Researcher: The target is a bacterial endonuclease, possibly just one domain of it.
Its sequence: MTGTVYLLHFDQPYRHARHYTGWTTNLGARLNEHATGHGARLLTVITEAGIGWRLARTWPGTRTRERRLKTQGGASRRCPLCGITPRHGVYQ
The starting antibody Fv: VH: EVQLVESGGGLVQPGGSLRLSCAASGFTISRYAIHWVRQAPGKGLEWVGALYGSGTTDYNSNLKSRFTISRDTSKNTVYLQMNSLRAEDTAVYYCARSLHPGTNGGLAYWGQGTLVTVSS VL: DIQMTQSPSSLSASVGDRVTITCRASESVTVLLSWYQQKPGKAPKLLIYNAATLQSGVPSRFSGSGSGTDFTLTISSLQPEDFATYYCKQGYGYTETFGQGTKVEIK

Folding the sequences together gives this model.
């Protein structure tokens, strides 16, 4: 079943996590689930910790592609937001 | 109740500087993205930049060299510092908050705007 | 930067008409497209986010569709309070950009 593999980038790390990779057939609805606390537990946890997240990248594909990307690791190398020079003012 | 109130607008000469304030109430500014959006008289909306909860900023490419967004979390206030002002910077400046914490979705809450006039 | 082009720039319509406004991105913005309504002298009002999700308190006659580069805002039956200027905005790029706006006027 073809859908969308997506990468979320956290505004700052939570423990060792800076990204979330997922798969969906309805990206808009899935992003809303994450944003309202009805999605992945990690996203609820980081939001409660005051850490924001943004959609950074998508790929067309099946759940198989999602699992391959998760297995390969290195989400930061696939994230266009991580490839940007460090931004000023990360504090508070 | 979520509120955003812009202030600091006024008349300034070309080449001058001005700092706008966006005082927030009903939420903690470090939990949401705060955006600046401007509108020249009779023209459309133009995104100026954003300050994310982490303190990271992004800017309109044409304004990045002259404009800086910052915050003072103790005052729950976001600032727009504008330098080297030009006539084309004349606009109403709005601050706006993202709908959800840390998302790049829609801008759900807006202030009333503050007018900046750049004229000799 | 990602350019957003709205069509049409303006339109005249009557109460009860079906109105369609389009927004095209110069490159994919996925579903990170929002629609705003603005009346003279007022701040913009969020109508739709994530391309198709209706904001709370917005009448169901408003709907959005699209993903990638082509997006549509539809008003199924125009009401007197809907005469306004409408903007799309992409939120996917490092820089966010608005479309130039579509003014909806009474015929």
């Amino acid at each position: 079943m073809t859908g969308t593999v997506y990468l979320l980038h956290f505004d700052q790390p939570y423990r060792h996590a800076r990204h979330y990779t997922g798969w969906t057939t309805n990206l808009g609805a899935r992003l809303n689930e994450h944003a309202t606390g009805h999605g992945a537990r990690l996203l609820t946890v980081i939001t409660e910790a005051g850490i924001g997240w943004r959609l950074a990248r998508t790929w067309p594909g099946t759940r198989t592609r999602e699992r391959r990307l998760k297995t390969q690791g290195g989400a930061s190398r696939r994230c266009p937001l991580c490839g940007i020079t460090p931004r000023h003012g990360v504090y508070q | 109740e979520v509120q955003l109130v812009e202030s600091g607008g006024g008349l300034v000469q070309p080449g001058g500087s001005l700092r706008l304030s966006c005082a927030a109430s009903g939420f903690t500014i470090s939990r949401y993205a705060i955006h600046w959006v401007r509108q020249a008289p009779g023209k459309g909306l133009e995104w100026v930049g954003a300050l994310y909860g982490s303190g990271t900023t992004d800017y309109n490419s044409n304004l990045k060299s002259r404009f800086t967004i910052s915050r003072d979390t103790s005052k729950n206030t976001v600032y727009l510092q504008m330098n080297s002002l030009r006539a084309e910077d004349t606009a109403v400046y709005y601050c706006a908050r993202s709908l959800h914490p840390g998302t790049n979705g829609g801008l759900a809450y807006w202030g009333q705007g503050t007018l900046v006039t750049v004229s000799s | 930067d990602i350019q957003m082009t709205q069509s049409p720039s303006s339109l005249s319509a009557s109460v009860g008409d079906r109105v369609t406004i389009t927004c095209r991105a110069s490159e994919s913005v996925t579903v990170l497209l929002s629609w705003y309504q603005q009346k003279p002298g007022k701040a913009p009002k969020l109508l739709i986010y994530n391309a198709a999700t209706l904001q709370s308190g917005v009448p169901s006659r408003f709907s959005g569709s699209g993903s990638g580069t082509d997006f549509t805002l539809t008003i199924s039956s125009l009401q007197p309070e809907d005469f306004a200027t409408y903007y799309c905005k992409q939120g996917y790029g490092y820089t966010e950009t608005f479309g130039q706006g579509t003014k909806v006027e009474i015929k």
What does the site look like?

Modeller: It spans helices, a strand and neighbouring loops. Every structure and binding outcome here is computed, with nothing measured. Numbering runs sequentially along each chain, and antibody residues are marked heavy or light. Each candidate is built on and compared with the reference, the best design so far.

Researcher: Which way do heavy Gly55 to Lys, Pro101 to Asn and Asn104 to Trp push binding?

Modeller: Sharply downward, in the prediction. Heavy Pro101 rests on target Thr47, and heavy Asn104 hydrogen-bonds to the target's Leu55 backbone, while heavy Gly55 has no stable contact. The candidate finds no reliable pose, so the cause is unclear.

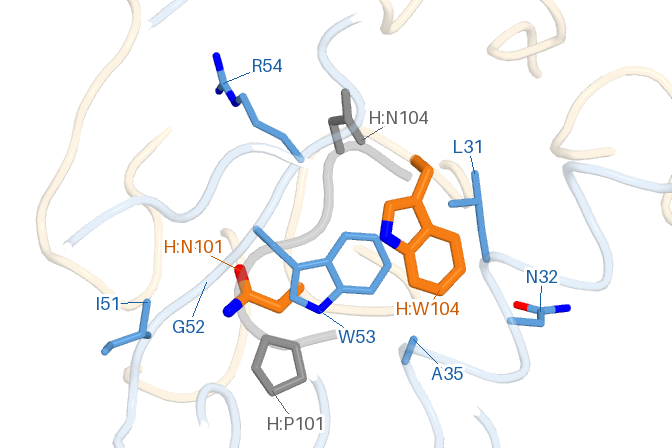
Heavy Asn104 to Trp and Pro101 to Asn near target Gly52, Trp53 and Arg54, with old side chains gray, new ones orange and target residues blue. These views use one predicted model apiece and draw its polar contacts as dashes; the discussion ignores those that don't recur across predictions.

Researcher: How would you describe the impact of heavy Arg31 to Lys with light Leu32 to Pro and Tyr94 to Pro?

Modeller: Negative, as modelled. Heavy Lys31 lies against target Gly50, losing arginine's hydrogen bond to the Thr47 backbone. Light Pro32 still meets target Leu55, but light Pro94 only grazes target Ile84, where tyrosine packed, and the pose moves.

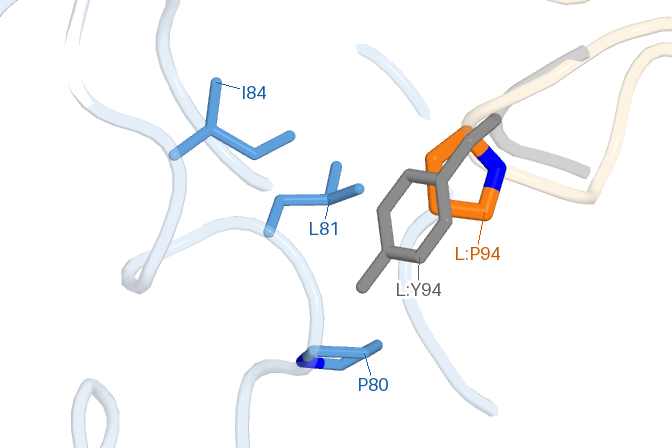
Light Tyr94 to Pro beside target Pro80, Leu81 and Ile84.

Researcher: With heavy Asn104 to Ile, light Asn50 to Gln and light Tyr92 to Leu, would binding suffer?

Modeller: Yes, it is predicted to. Heavy Ile104 packs against target Leu31 and Trp53, but its side chain cannot hydrogen-bond. Light positions 50 and 92 remain marginal contacts. The antibody shifts, and light Tyr49 loses its bond to target Asn32.

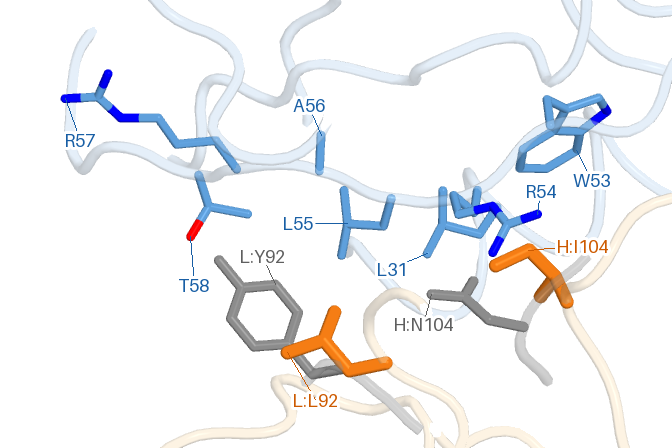
Heavy Asn104 to Ile and light Tyr92 to Leu near target Trp53 through Thr58.

Researcher: Would I regret ordering light Tyr92 to Trp?

Modeller: No, predicted binding improves, and this becomes the reference. Tyrosine in this CDR-L3 position only brushes the target strand, whereas tryptophan lies against its Leu55, Ala56 and Arg57. The broader ring probably covers surface that tyrosine cannot. Heavy Pro101 also gains a backbone bond with target Trp53.

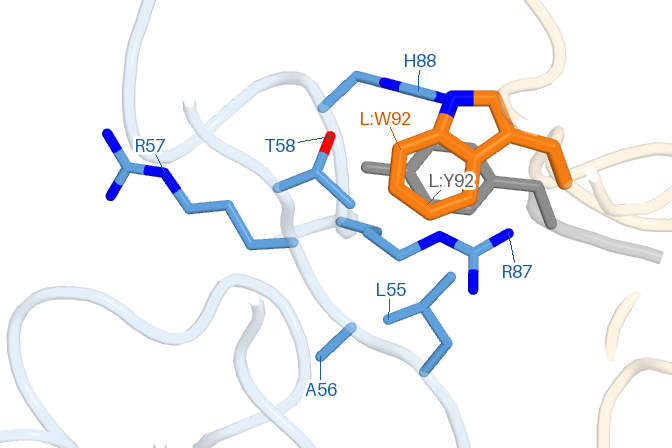
Light Tyr92 to Trp beside target Leu55, Ala56 and Arg57.

Researcher: Is the candidate with light Tyr49 to Phe and Thr53 to Ile worse than the reference?

Modeller: No, it's predicted to be better, and both edits carry forward. Light framework position 49 trades its hydrogen bond to target Asn32 for packing, and light Ile53 keeps threonine's contact there. Light Asn50 and heavy Asn104 gain bonds to the target backbone at Gly28 and Trp53 respectively, though heavy Pro101 loses its own. Nonpolar cover may suit this helix, but the edits can't be separated.

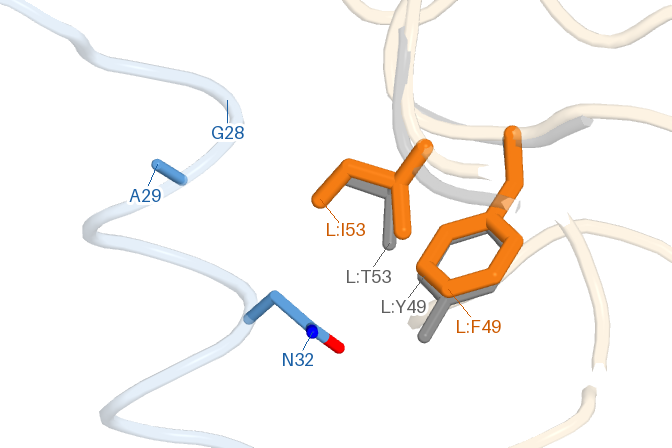
Light Tyr49 to Phe and Thr53 to Ile around target Gly28, Ala29 and Asn32.

Researcher: Where do heavy His100 to Gly, light Phe49 to Tyr and light Tyr94 to Leu send binding?

Modeller: Steeply downward, by prediction. Light Tyr49 regains its bond to target Asn32, and light position 94 has no lasting contact either way. Glycine gives up heavy His100's packing on target Ala35, which may explain why the pose shifts.

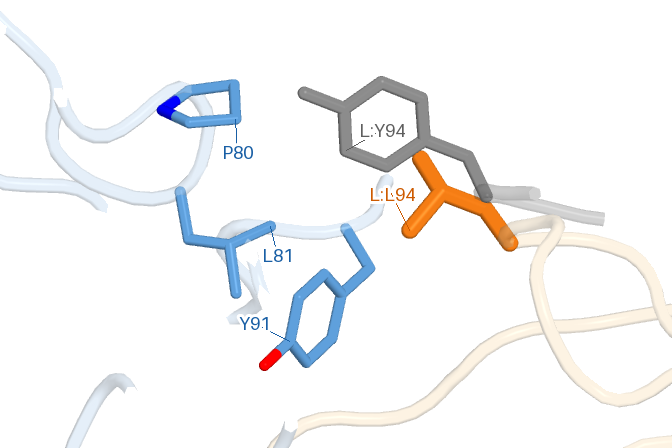
Light Tyr94 to Leu near target Pro80, Leu81 and Tyr91.

Researcher: What impact do heavy His100 to Lys, heavy Asn104 to Asp and light Ile53 to Val have?

Modeller: Strongly negative, the predictions say. The original residues meet target Ala35, Trp53 and Asn32 respectively, and no credible pose survives the edits. Charges may be costly to bury here, and aspartate cannot donate a hydrogen bond as asparagine does.

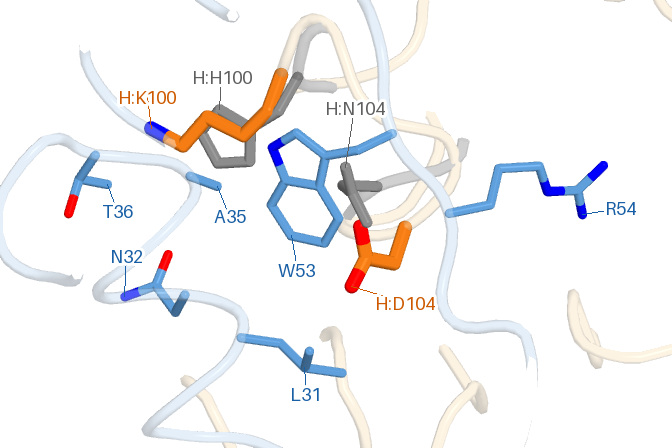
Heavy His100 to Lys and Asn104 to Asp near target Ala35, Thr36 and Trp53.

Researcher: Would binding suffer with heavy Pro101 to Thr and light Leu32 to His?

Modeller: Yes, badly, as modelled. Heavy Pro101 sits on target Thr47 and light Leu32 on target Leu55, but the candidate has no dependable pose. Both contacts may prefer nonpolar side chains.

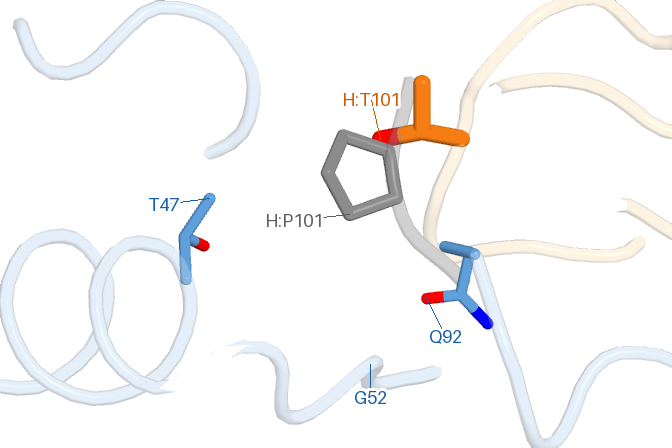
Heavy Pro101 to Thr beside target Thr47 and Gly52.

Researcher: Would I regret ordering heavy His100 to Ile with Gly102 to Trp?

Modeller: Probably, as predicted binding gets much worse. Heavy Ile100 still touches target Ala35, and heavy Trp102 packs on target Arg54, where glycine only skimmed the surface nearby. But heavy Asn104 loses target Trp53, and light Trp92 loses target Arg57. The added bulk may displace established contacts.

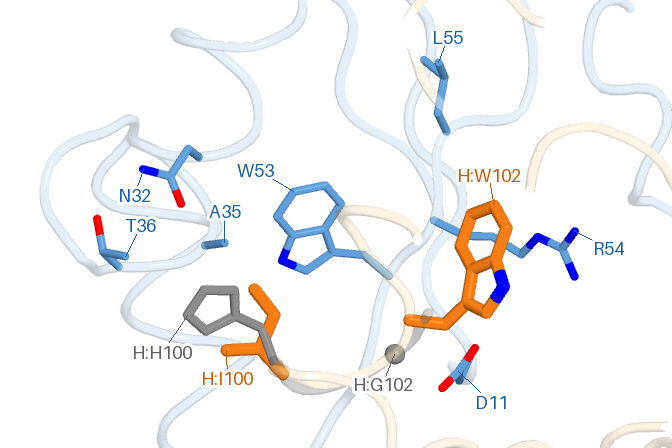
Heavy His100 to Ile and Gly102 to Trp near target Ala35, Trp53 and Arg54.

Researcher: Is heavy Pro101 to Leu worse than the reference?

Modeller: No, they're comparable in the prediction, so proline stays. Leucine keeps target Thr47 and adds Gly50, while heavy Asn104 loses its bond to target Trp53. Proline's ring therefore seems dispensable when another nonpolar group replaces it.

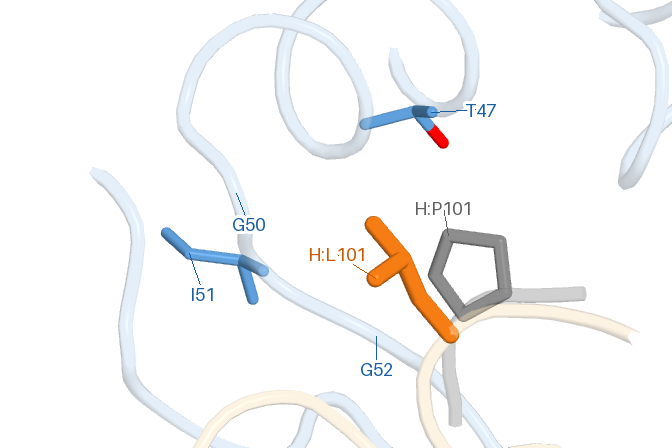
Heavy Pro101 to Leu beside target Thr47 and Gly50.

Researcher: In which direction does heavy Thr57 to Asn push binding?

Modeller: Nowhere; predicted binding stays put, as does the reference. Neither side chain at this CDR-H2 position makes a persistent target contact.

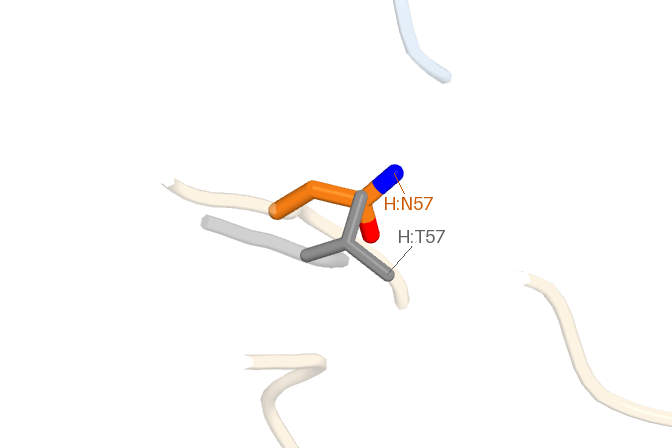
Heavy Thr57 to Asn, with no target residue near enough to draw.

Researcher: How would you describe the effect of heavy Tyr52 to Phe, heavy Asp58 to Glu and light Thr30 to Gly?

Modeller: Very negative, as computed. Heavy Phe52 still packs on target Arg54, while the other two positions lose faint contacts. Heavy Asn104 moves its bond from target Trp53 to Leu55. These modest changes don't explain so large a drop.

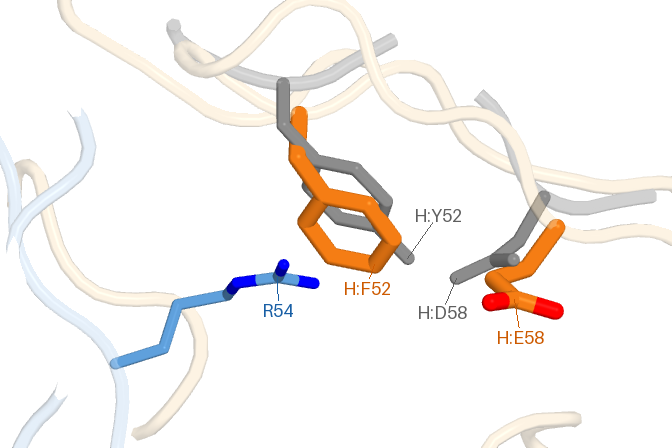
Heavy Tyr52 to Phe and Asp58 to Glu around target Arg54.

Researcher: If heavy Gly53 to Lys, heavy Asn104 to Leu and light Thr30 to Gly were made, would binding suffer?

Modeller: Yes, severely, the modelling suggests, with no convincing pose left. Heavy Gly53 only brushes target Asp11, and light Thr30 is similarly peripheral. Leucine cannot make heavy Asn104's bond to the target backbone, which is one plausible cause.

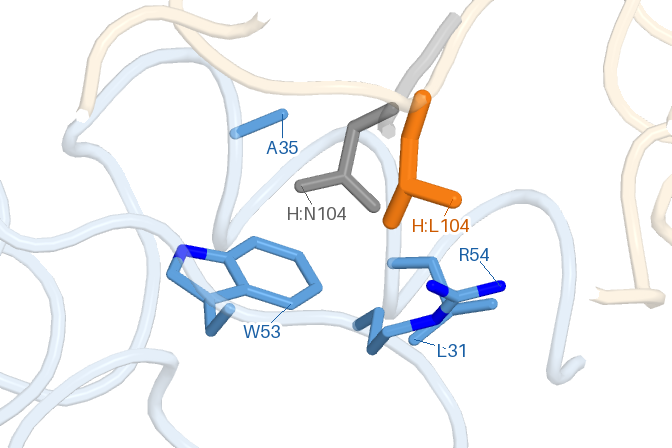
Heavy Asn104 to Leu near target Leu31, Trp53 and Arg54.

Researcher: Would I regret heavy Thr103 to Gly, heavy Gly106 to Ile and light Tyr94 to Leu?

Modeller: No, binding is predicted to improve, and all three enter the reference. Heavy position 103 trades packing on target Arg54 for a backbone-to-backbone bond with Trp53, and heavy Pro101 regains one too. Heavy Asn104 moves from target Trp53 to Arg54, which heavy Tyr52 now hydrogen-bonds. Heavy Ile106 has no stable contact, and light Leu94 just grazes target Leu81. Glycine may let CDR-H3 settle against the strand, though no candidate isolates it.

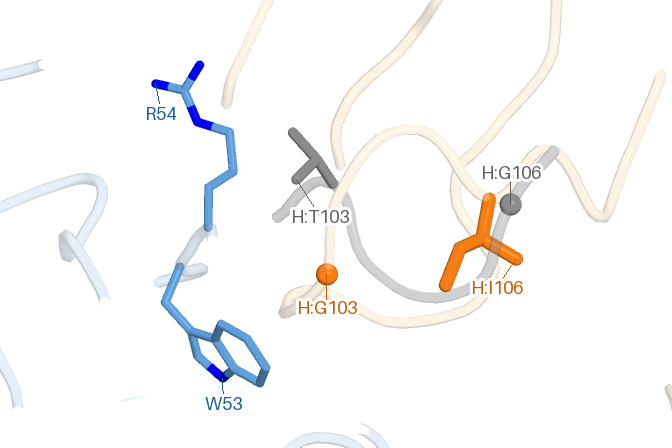
Heavy Thr103 to Gly and Gly106 to Ile near target Trp53 and Arg54.

Researcher: Is heavy Tyr52 to Phe with heavy Pro101 to Asn and light Leu32 to Phe worse than the reference?

Modeller: Yes, far worse in the prediction. Heavy Phe52 lacks the hydroxyl and lets go of target Arg54. Heavy Asn101 hardly reaches target Thr47 and loses the Trp53 bond. Light Phe32 adds target Leu31 to its Leu55 contact, but the pose shifts.

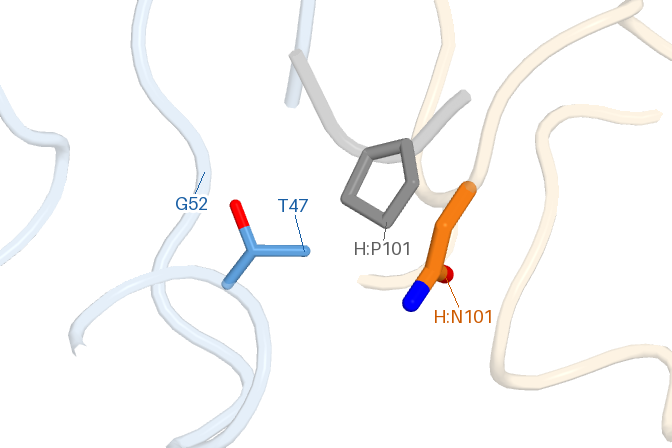
Heavy Pro101 to Asn beside target Thr47 and Gly52.

Researcher: Which way does light Leu32 to Ile move binding?

Modeller: Neither way, as predicted, so leucine stays. Isoleucine, similarly sized and nonpolar, keeps the packing on target Leu55, though light Val31 loses target Gly28.

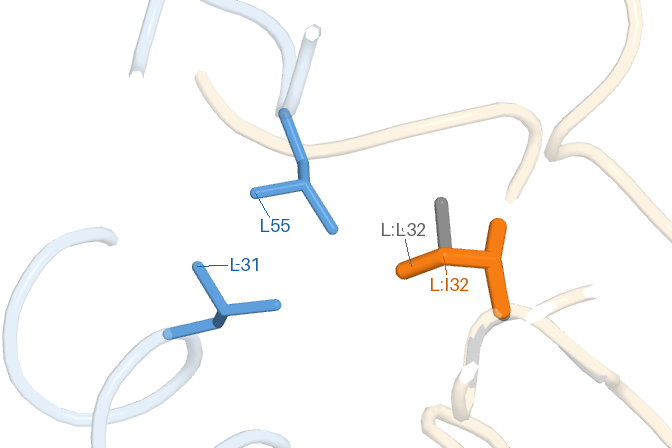
Light Leu32 to Ile beside target Leu31 and Leu55.

Researcher: Which design is best overall?

Modeller: The one with heavy Gly103 and Ile106 plus light Phe49, Ile53, Trp92 and Leu94. It has a confidently modelled interface and is predicted to bind far better than the start.
Its sequence: VH: EVQLVESGGGLVQPGGSLRLSCAASGFTISRYAIHWVRQAPGKGLEWVGALYGSGTTDYNSNLKSRFTISRDTSKNTVYLQMNSLRAEDTAVYYCARSLHPGGNGILAYWGQGTLVTVSS VL: DIQMTQSPSSLSASVGDRVTITCRASESVTVLLSWYQQKPGKAPKLLIFNAAILQSGVPSRFSGSGSGTDFTLTISSLQPEDFATYYCKQGWGLTETFGQGTKVEIK

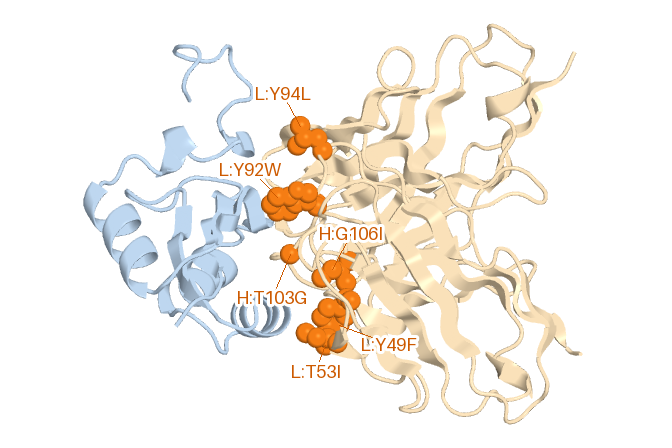
The final complex, with the target pale blue, the antibody pale orange and side chains that differ from the start as orange spheres.

Researcher: So what does this target want?

Modeller: The predictions favor a close fit along its Trp53 to Arg57 strand. Heavy Pro101 and Gly103 bond backbone to backbone with target Trp53, and heavy Asn104 bonds to the target's Leu55 backbone. Target Arg54 takes a hydrogen bond from contact with heavy Tyr52 and forms a salt bridge with heavy Asp58. A broad aromatic at light 92 covers the strand, with leucine or isoleucine at light 32.

On the helices, they favor nonpolar light 49 and 53 against target Asn32, light Asn50 at target Gly28, and heavy His100 on target Ala35 and Thr36. Target Thr47 suits heavy Arg31 at its backbone and proline or leucine at heavy 101.

They disfavor replacing heavy Tyr52, His100 or Asn104, adding bulk at heavy 102, and putting polar side chains at heavy 101 or light 32, although each warning comes from combined edits.